Q: Which surface of the target does the binder cover? The target is an outer membrane lipoprotein-sorting protein from Bacteroidales, and the binder is a nanobody, a single antibody domain that binds mainly through three loops, CDR1 to CDR3.

Target sequence: MKRLSMMLVAALLAVGGYAQTAKSVLDKAAATITAPQGVKANFKMSATSGSTSGTIAIKGKKFYATTPQATVWFDGKTQWTYMKNNDEVNVSNPTEAQLQAINPYNFINLYKRGYNYTINTTGKDYVVHLLANSGERKIKELFVTVDKKNYQPKQVKMLHGKKWTTFDISNIKKEKLADGQFRFNSKDFPKAEIIDLR

Starting nanobody: EVQLVESGGGLVQAGGSLRLSCAASGFIIEEEEIYWYRQAPGKEREWVAAIDDDDSTDYADSVKGRFTISRDNSKNTVYLQMNSLKPEDTAVYYCNVLALGFLLVSGDYWGQGTQVTVSS

Backbone model:
């Protein structure tokens, strides 16, 4: 009787503990990158088709990212993408799934709804698995690797279709960032062709 | 250039059937997830069905058992077979593909839609 009751309580606490722990880890990870003044980091983006590296700056929902191939500004509604090889700037209003493919920190806008969470706590880092709970979600799975000491996200893997994309994230630091950094300025690109896709 | 063109909509009585087509160009549908959405007047756009690149399918609860998504890779075309139609199915139907590229390139492509009207 007492041993069985303790096993039932332990099992219920373990299940509830994993779900609460996964969400708590994601909440803490989100907090490390939502500083009011801004956050900067380095990333490496890898997929079957190749890899690239760059920097990302984030302030609230705004972000600015650059790689050798492109620069992206997002002011919370509008995205500008400068393609360095073509000297073209595309203007768009991106969907959530498009944002996730560009900004590895976009999981903070996804994880609260439409995903089931599990967490692996046994390794060097926390690894939270987000699994979409319906075919409505275009990003089917995410894995978010979170540093156990400081709760900084270290890696985000995402699945769309059969294609995995991995972001390795490093050198996260808080930095005072002006709002103007998150908007394209045509004076900086006087010869670029503007293609408005909105 | 990626284009999606829906067709096959029209007026049908409740209990009837329609087959929608989505002809794609500029990409290979065999390699992508393709979605159907619909939007009734005054309502938000809602997901209806999806077909994965391995032909796995999923449906919104409101259409399960009545609608079937399929594709013909030789025609680069996705279909939505709609049976046992209800007045609540009245909407503009859109097909959609999200092409997630590499190197900060992506595209969310929508057709212009086809109207389905189901009379009581």
């Amino acid at each position: 009787m007492k041993r069985l009751s303790m096993m039932l309580v332990a099992a219920l606490l373990a299940v509830g503990g994993y779900a609460q722990t996964a969400k708590s880890v994601l909440d803490k990870a989100a907090a490390t990158i939502t500083a009011p003044q801004g956050v900067k980091a380095n990333f490496k983006m890898s997929a079957t088709s190749g890899s690239t590296s760059g920097t990302i700056a984030i302030k609230g929902k705004k972000f600015y990212a650059t790689t050798p191939q492109a620069t992206v500004w997002f002011d919370g509604k509008t995205q500008w993408t400068y393609m360095k090889n073509n000297d073209e700037v595309n203007v768009s209003n991106p969907t959530e799934a498009q944002l996730q493919a560009i900004n590895p920190y976009n999981f903070i806008n996804l994880y609260k709804r439409g995903y089931n969470y599990t967490i692996n706590t046994t390794g060097k880092d926390y690894v939270v698995h987000l699994l979409a709970n319906s075919g409505e979600r275009k990003i089917k799975e995410l894995f978010v690797t979170v540093d156990k000491k400081n709760y900084q996200p270290k890696q985000v893997k995402m699945l769309h279709g059969k294609k995995w994309t991995t972001f390795d994230i490093s050198n996260i630091k808080k930095e005072k960032l002006a709002d103007g950094q998150f908007r394209f300025n045509s004076k900086d690109f006087p010869k670029a062709e503007i293609i408005d896709l909105r | 250039e990626v284009q999606l063109v829906e067709s096959g909509g029209g007026l049908v009585q409740a209990g009837g059937s329609l087959r929608l087509s989505c002809a794609a160009s500029g990409f290979i549908i065999e390699e992508e997830e393709i979605y159907w959405y619909r939007q009734a007047p005054g309502k938000e756009r809602e997901w209806v069905a999806a077909i994965d690149d391995d032909d796995s399918t999923d449906y919104a609860d409101s259409v399960k058992g009545r609608f079937t998504i399929s594709r013909d890779n030789s025609k680069n075309t996705v279909y939505l077979q709609m049976n046992s139609l209800k007045p609540e199915d009245t909407a503009v139907y859109y097909c959609n593909v999200l092409a997630l590229g590499f190197l900060l390139v992506s595209g969310d492509y929508w057709g212009q839609g086809t109207q389905v009207t189901v009379s009581s």

A: Two neighbouring kinds of surface, counting residues straight along each chain. One is greasy: target strand residues Phe43, Met45, Thr67, Ala70 and Val72, with Ala101 and Ile102 on a helix. The binder's CDR3 covers it. The other is rich in lysine: target Lys138, Lys140 and Lys162, near Gly135 and Gly161. CDR1 and CDR2 sit there, bringing several acids. All of this, structures and rankings alike, is computed by a prediction model; no experiment has tested it.

Q: The first trial has two mutations in CDR3: tryptophan in place of Asn96 and serine in place of Leu103. How does it fare?

A: It ranks lower than the starting design, which stays the incumbent. Asn96 had hydrogen-bonded to target Lys138, and Trp96 finds no lasting partner. Leu103 had packed against Thr52 and Gln69; Ser103 only grazes Val72, Ala101 and Ile102. The whole binder also settles differently, so neither mutation can be blamed alone. Serine is probably too small and polar to hold a greasy surface.

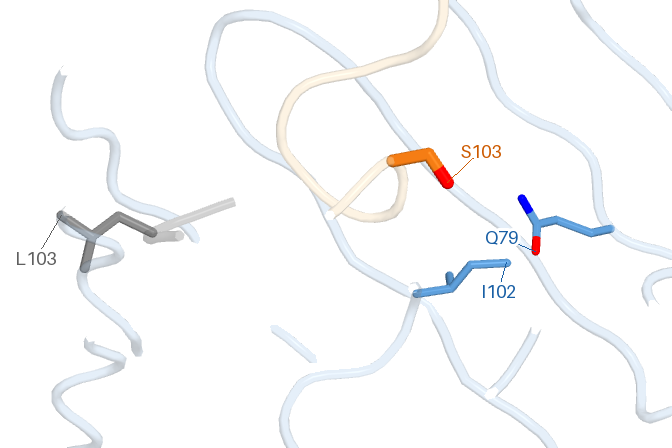
Serine (orange) in place of Leu103 (gray), with the old binder laid onto the new pose and target residues Gln79 and Ile102 in blue. Each close-up shows one of several predicted models, with close polar atoms joined by dashes; the description keeps to bonds found in a majority of the models.

Q: Now phenylalanine in place of Leu103, with glycine in place of Leu104?

A: This ranks far higher and becomes the incumbent. Phe103 reaches target Phe43, Met45, Thr67, Ala70, Val72 and Ile102, where Leu103 touched only Thr52 and Gln69. Leu104 had covered part of that patch, and Gly104 merely brushes it. Elsewhere, Asp54 loses its salt bridge with Lys162, and Phe102 lets go of Met45 and Ala47. A large aromatic ring likely suits this greasy patch, though the trial doesn't separate the two mutations.

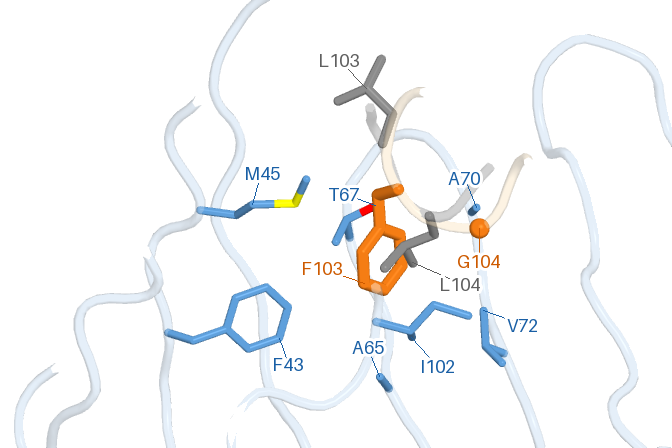
Phenylalanine in place of Leu103 and glycine in place of Leu104, beside target Phe43, Met45, Ala65, Thr67, Ala70, Val72 and Ile102.

Q: Close by in CDR3, what does leucine in place of Val105 do?

A: It ranks lower, and the incumbent stands. Both side chains pack against target Met83. Phe103 picks up Ala65, while Ser106 loses Gln98. These contacts hardly explain the drop; perhaps the extra bulk fits less well.

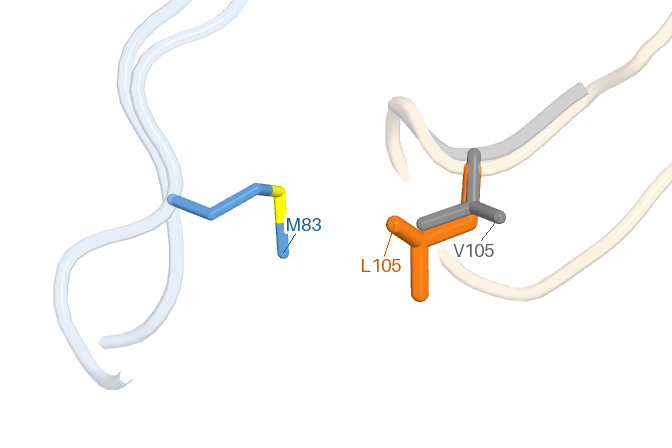
Leucine in place of Val105, near target Met83.

Q: In CDR1, aspartate in place of Glu33 keeps the charge and shortens the side chain. Where does that land?

A: It ranks higher, so Asp33 joins the incumbent. The salt bridge with target Lys140 survives the change. Phe102 regains Met45, while Asp108 gives up its salt bridge with Lys138. The contacts show no clear reason for the gain, only that the shorter acid still reaches its lysine.

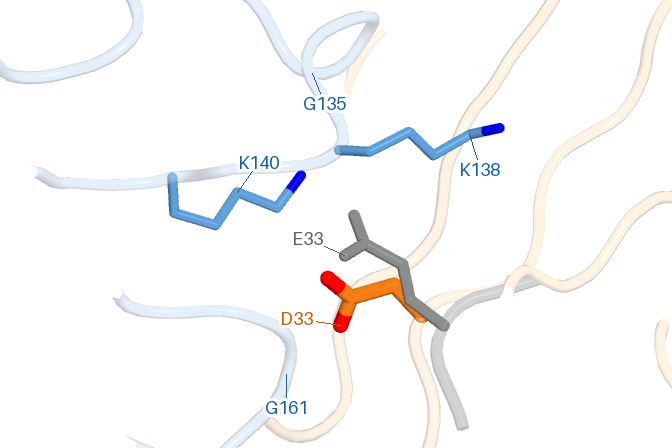
Aspartate in place of Glu33, with target Gly135, Lys138, Lys140 and Gly161.

Q: What if leucine takes the place of Phe103, this time as a single mutation?

A: The trial ranks lower, and Phe103 stays. Leu103 packs on target Thr52, Thr67 and Gln69, giving up Phe43, Met45, Ala70, Val72 and Ile102. Asp108 also loses Thr95. Because nothing else is mutated, this is the cleanest evidence for phenylalanine here: the smaller side chain probably covers too little of the patch.

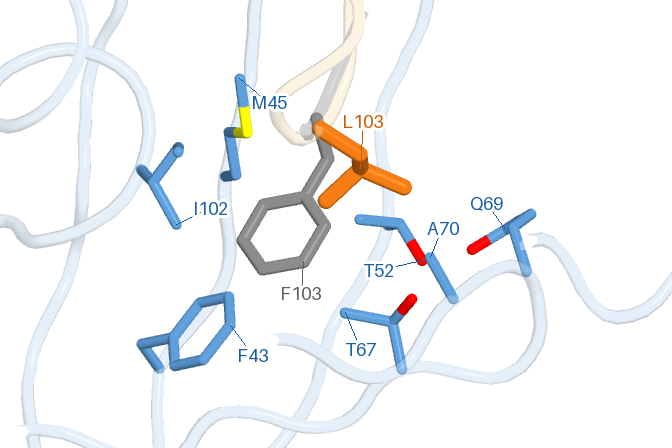
Leucine in place of Phe103, with target Phe43, Met45, Thr52, Thr67, Gln69, Ala70 and Ile102.

Q: Two isoleucines in CDR3, then: one in place of Leu98, one in place of Phe102?

A: That ranks far lower, and the incumbent is unchanged. Ile98 keeps target Gln98 and Lys138, along with the hydrogen bond from its own backbone to His160, but no longer packs on His160. Phe102 had touched Met45, Gly50, Ser51 and Thr52; Ile102 keeps only Gly50. The lost packing may matter, but the trial can't say at which position.

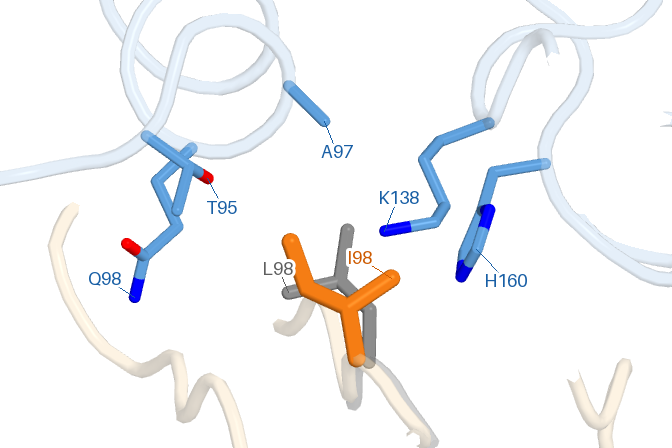
Isoleucine in place of Leu98, with target Thr95, Ala97, Gln98, Lys138 and His160.

Q: How about leucine in place of Asp33 together with glycine in place of Val105?

A: It ranks lower, leaving the incumbent as it was. Leu33 packs on target Gly161 but, having no charge, cannot keep the salt bridge with Lys140. Gly105 only skims Gln79, where Val105 had packed on Met83. The binder shifts: Asn96 loses its hydrogen bond to Lys138, and Leu98 loses both Gln98 and its backbone bond to His160. New contacts from Tyr35, Trp47 and Asp53 don't make up for this in the ranking.

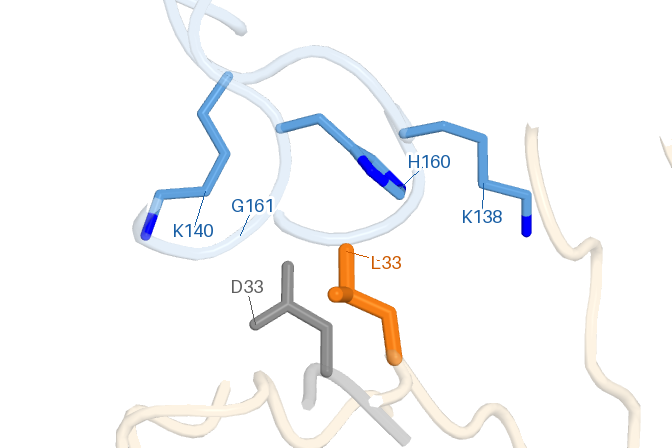
Leucine in place of Asp33, with target Lys138, Lys140, His160 and Gly161.

Q: And tyrosine in place of Phe102 with glutamine in place of Phe103?

A: Far lower in rank, so both phenylalanines remain. The model no longer settles on a placement for the binder, which leaves no new contacts to read. Gln103 would put a polar side chain against the greasy patch, a plausible problem, but Tyr102 changes at the same time.

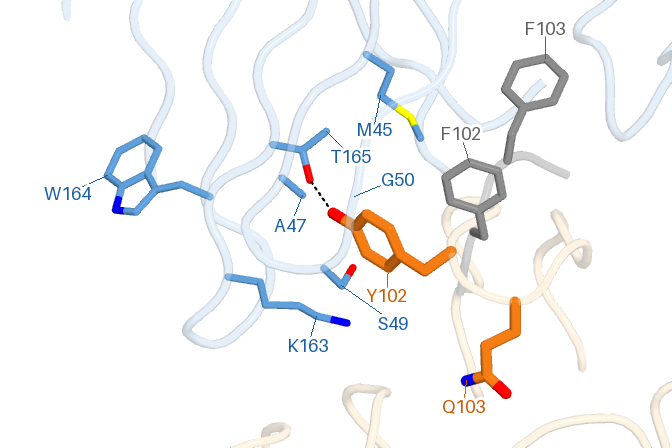
Tyrosine in place of Phe102 and glutamine in place of Phe103, with target Met45, Ala47, Ser49, Gly50, Lys163, Trp164 and Thr165.

Q: What about two arginines, in place of Asp52 in CDR2 and Gly107 in CDR3?

A: The pair ranks far lower and is not kept. Asp52 forms a salt bridge with target Lys140 in the incumbent, and Gly107 lightly touches Gln98. With the arginines, the predicted placement becomes unreliable. Arg52 probably repels the lysines nearby, though Arg107 may contribute.

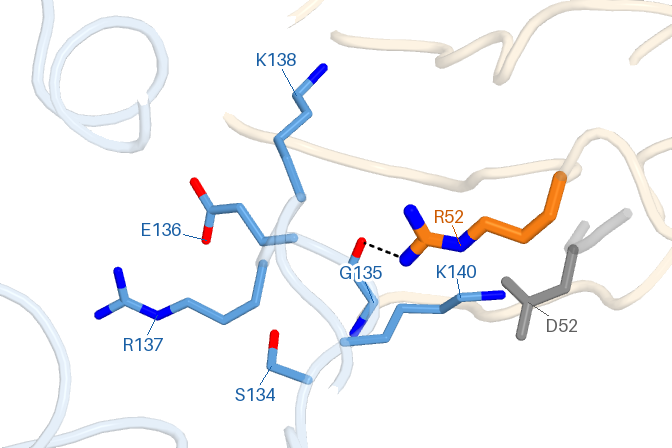
Arginine in place of Asp52, with target Ser134, Gly135, Glu136, Arg137, Lys138 and Lys140.

Q: Tryptophan in place of Asp33, on its own?

A: It ranks far lower, and Asp33 stays. The salt bridge with target Lys140 can't form without the acid, and the model finds no dependable pose. A bulky, uncharged ring seems a poor substitute beside a lysine.

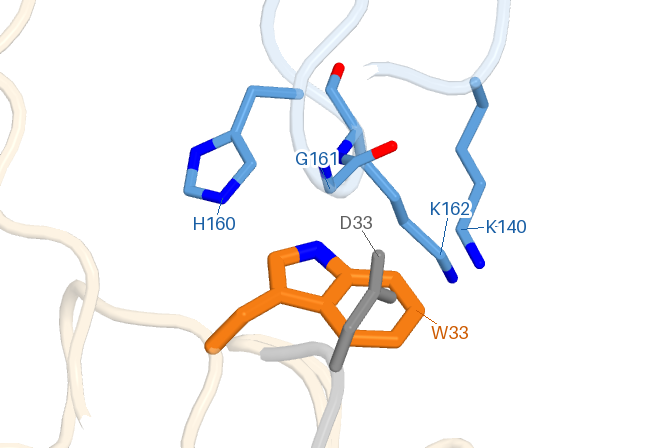
Tryptophan in place of Asp33, with target Lys140, His160, Gly161 and Lys162.

Q: Histidine in place of Asp58 in CDR2, plus glutamate in place of Phe103?

A: This too ranks far lower, with the incumbent retained. Asp58's side chain had hydrogen-bonded to the backbone of target Gly135, and Phe103 had filled the greasy patch. No trustworthy pose shows what replaces them. A charged Glu103 is likely unwelcome on that patch, but His58 could share the blame.

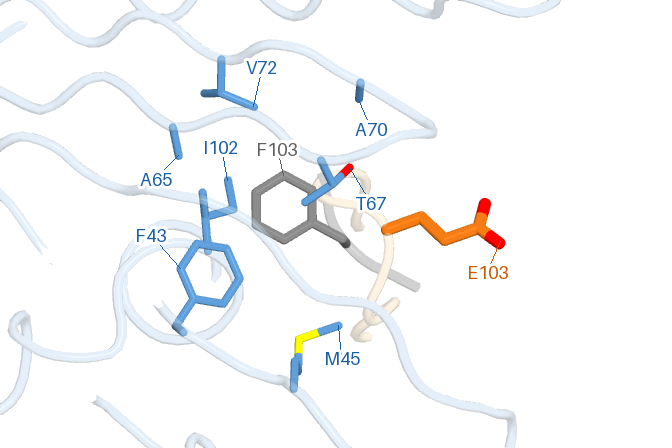
Glutamate in place of Phe103, with target Phe43, Met45, Ala65, Thr67, Ala70, Val72 and Ile102.

Q: In CDR1, threonine in place of Glu32 and tyrosine in place of Asp33?

A: The trial ranks far lower; the incumbent holds. Glu32 had no lasting contact with the target, whereas Asp33 had its salt bridge with Lys140. Again the predicted pose is too uncertain to read. Losing the charge at 33 is the likelier cause, though the mutations aren't separated.

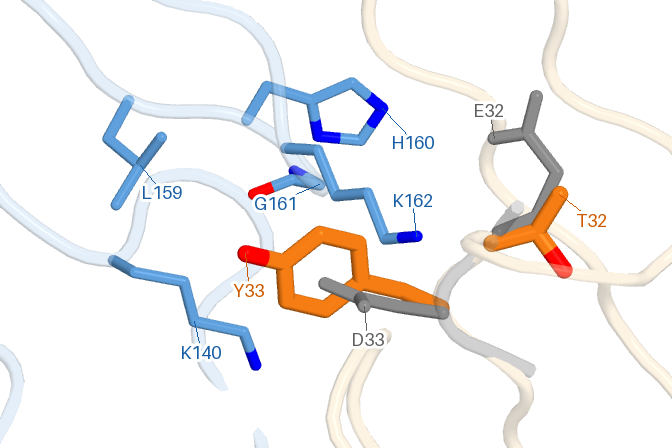
Tyrosine in place of Asp33 and threonine in place of Glu32, laid onto the earlier design's pose, with target Lys140, Leu159, His160, Gly161 and Lys162.

Q: Does valine in place of Ile29, also in CDR1, change anything?

A: It ranks level with the incumbent, which is kept. Neither side chain has a steady contact with the target, so a small trim between two greasy residues would be expected to matter little.

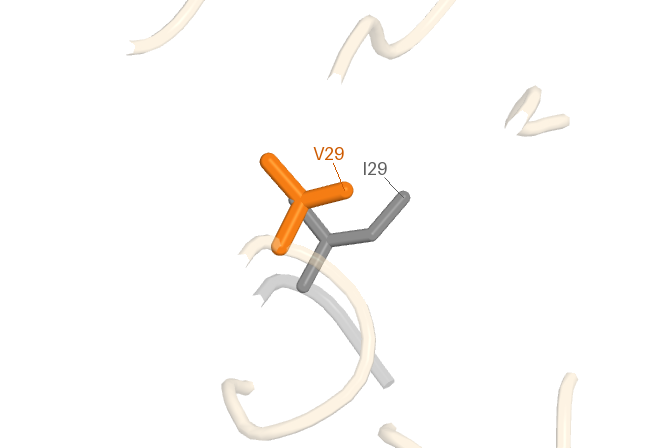
Valine in place of Ile29, with no target residue close enough to be drawn.

Q: Histidine in place of Asp53 in CDR2, with threonine in place of Phe102?

A: It ranks higher, and both mutations enter the incumbent. His53 packs on target Gly161 as well as Lys162, which Asp53 already touched. Thr102 has no steady contact, whereas Phe102 had packed on Met45, Gly50, Ser51 and Thr52. Asp33 loses its salt bridge with Lys140, and Asp108 loses Thr95. Contacts alone don't account for the gain, nor does the trial divide it between the two.

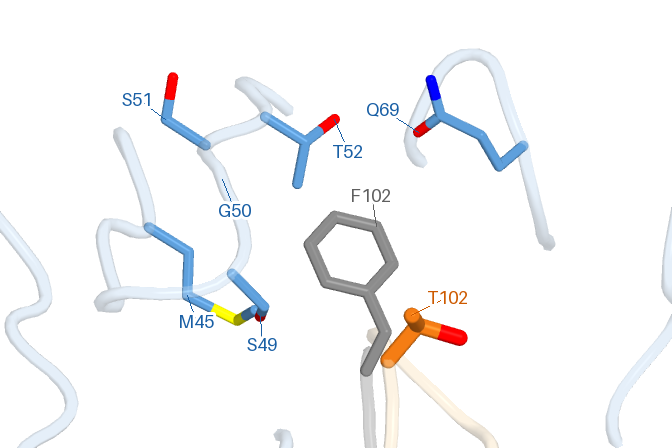
Threonine in place of Phe102, with target Met45, Ser49, Gly50, Ser51, Thr52 and Gln69.

Q: With that background, leucine in place of Phe103 and glutamate in place of Asp108?

A: The pair ranks far lower and is dropped. Leu103 keeps target Thr67 and Ile102 but loses Phe43, Met45 and Val72. Glu108 gains a salt bridge with Lys138, which Asp108 only grazed, and Tyr37 adds a hydrogen bond to the same lysine. Those polar gains evidently don't compensate in the prediction, perhaps because the greasy patch is less well covered.

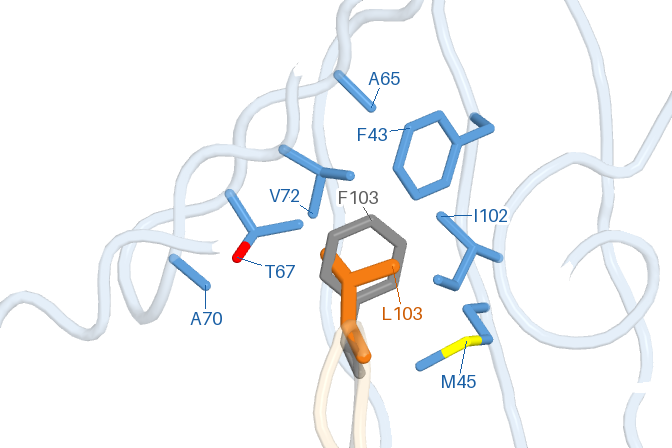
Leucine in place of Phe103, with target Phe43, Met45, Ala65, Thr67, Ala70, Val72 and Ile102.

Q: Phenylalanine in place of Asp33 and alanine in place of Tyr35?

A: Far lower again, so the incumbent remains. Phe33 packs on target Gly135 and Lys138, where Asp33 had lightly touched Lys140 and Gly161. Tyr35 had packed on Lys138 and hydrogen-bonded to Lys140; Ala35, too small and nonpolar to do the same, touches nothing steadily. Asp108 gains a salt bridge with Lys138. The loss of Tyr35's contacts is a likely factor, but not an isolated one.

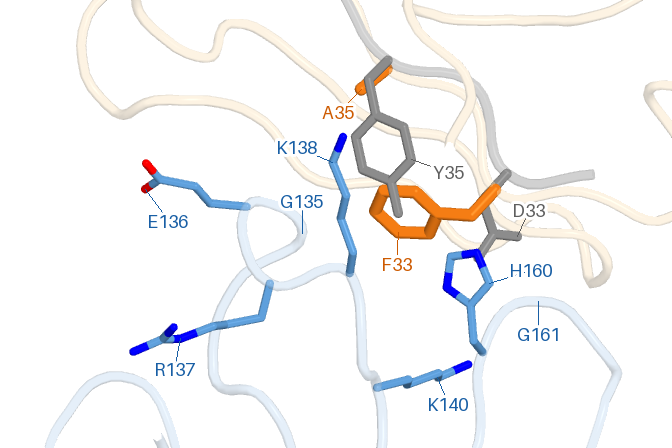
Phenylalanine in place of Asp33 and alanine in place of Tyr35, with target Gly135, Glu136, Arg137, Lys138, Lys140, His160 and Gly161.

Q: Which design is best overall?

A: The one from the trial with His53 and Thr102, which also carries Asp33, Phe103 and Gly104. It ranks far higher than the starting design.

Final nanobody: EVQLVESGGGLVQAGGSLRLSCAASGFIIEEEDIYWYRQAPGKEREWVAAIDHDDSTDYADSVKGRFTISRDNSKNTVYLQMNSLKPEDTAVYYCNVLALGTFGVSGDYWGQGTQVTVSS

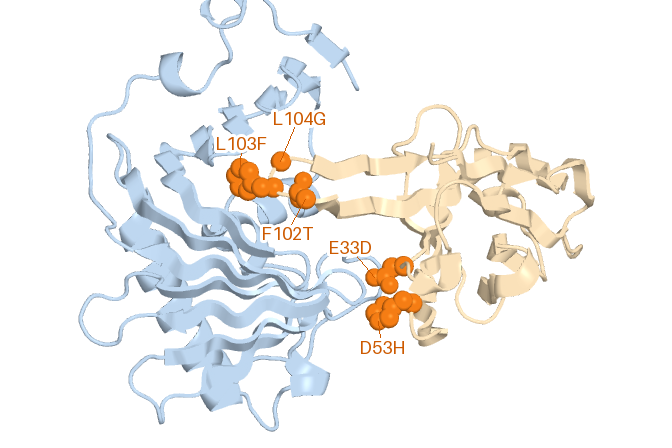
The whole final complex, target pale blue and binder pale orange, with the side chains that differ from the start as orange spheres.

Q: So what does this target want from a binder?

A: The predictions favor a large aromatic at binder position 103, over target Phe43, Met45, Thr67, Val72 and Ile102. Leucine alone ranks lower there, and serine, glutamine and glutamate all sit in lower-ranked pairs. Position 105 favors valine's modest size against Met83.

Facing the lysines, a short acid at 33 is favored; every uncharged replacement ranks lower, although Asp33 only grazes Lys140 in the final design. Asp52 carries the salt bridge to Lys140, Tyr35 serves Lys138 and Lys140, Asn96 bonds to Lys138, and Asp58 holds Gly135's backbone. Those four were changed only alongside other mutations, so their importance is less certain. Leu98 and Leu100 add greasy packing around Gln98 and His160.

Position 102 seems more forgiving, since Thr102 sits in the best design without a steady contact. What to avoid is polar or charged side chains on the greasy patch, and probably added positive charge beside the lysines.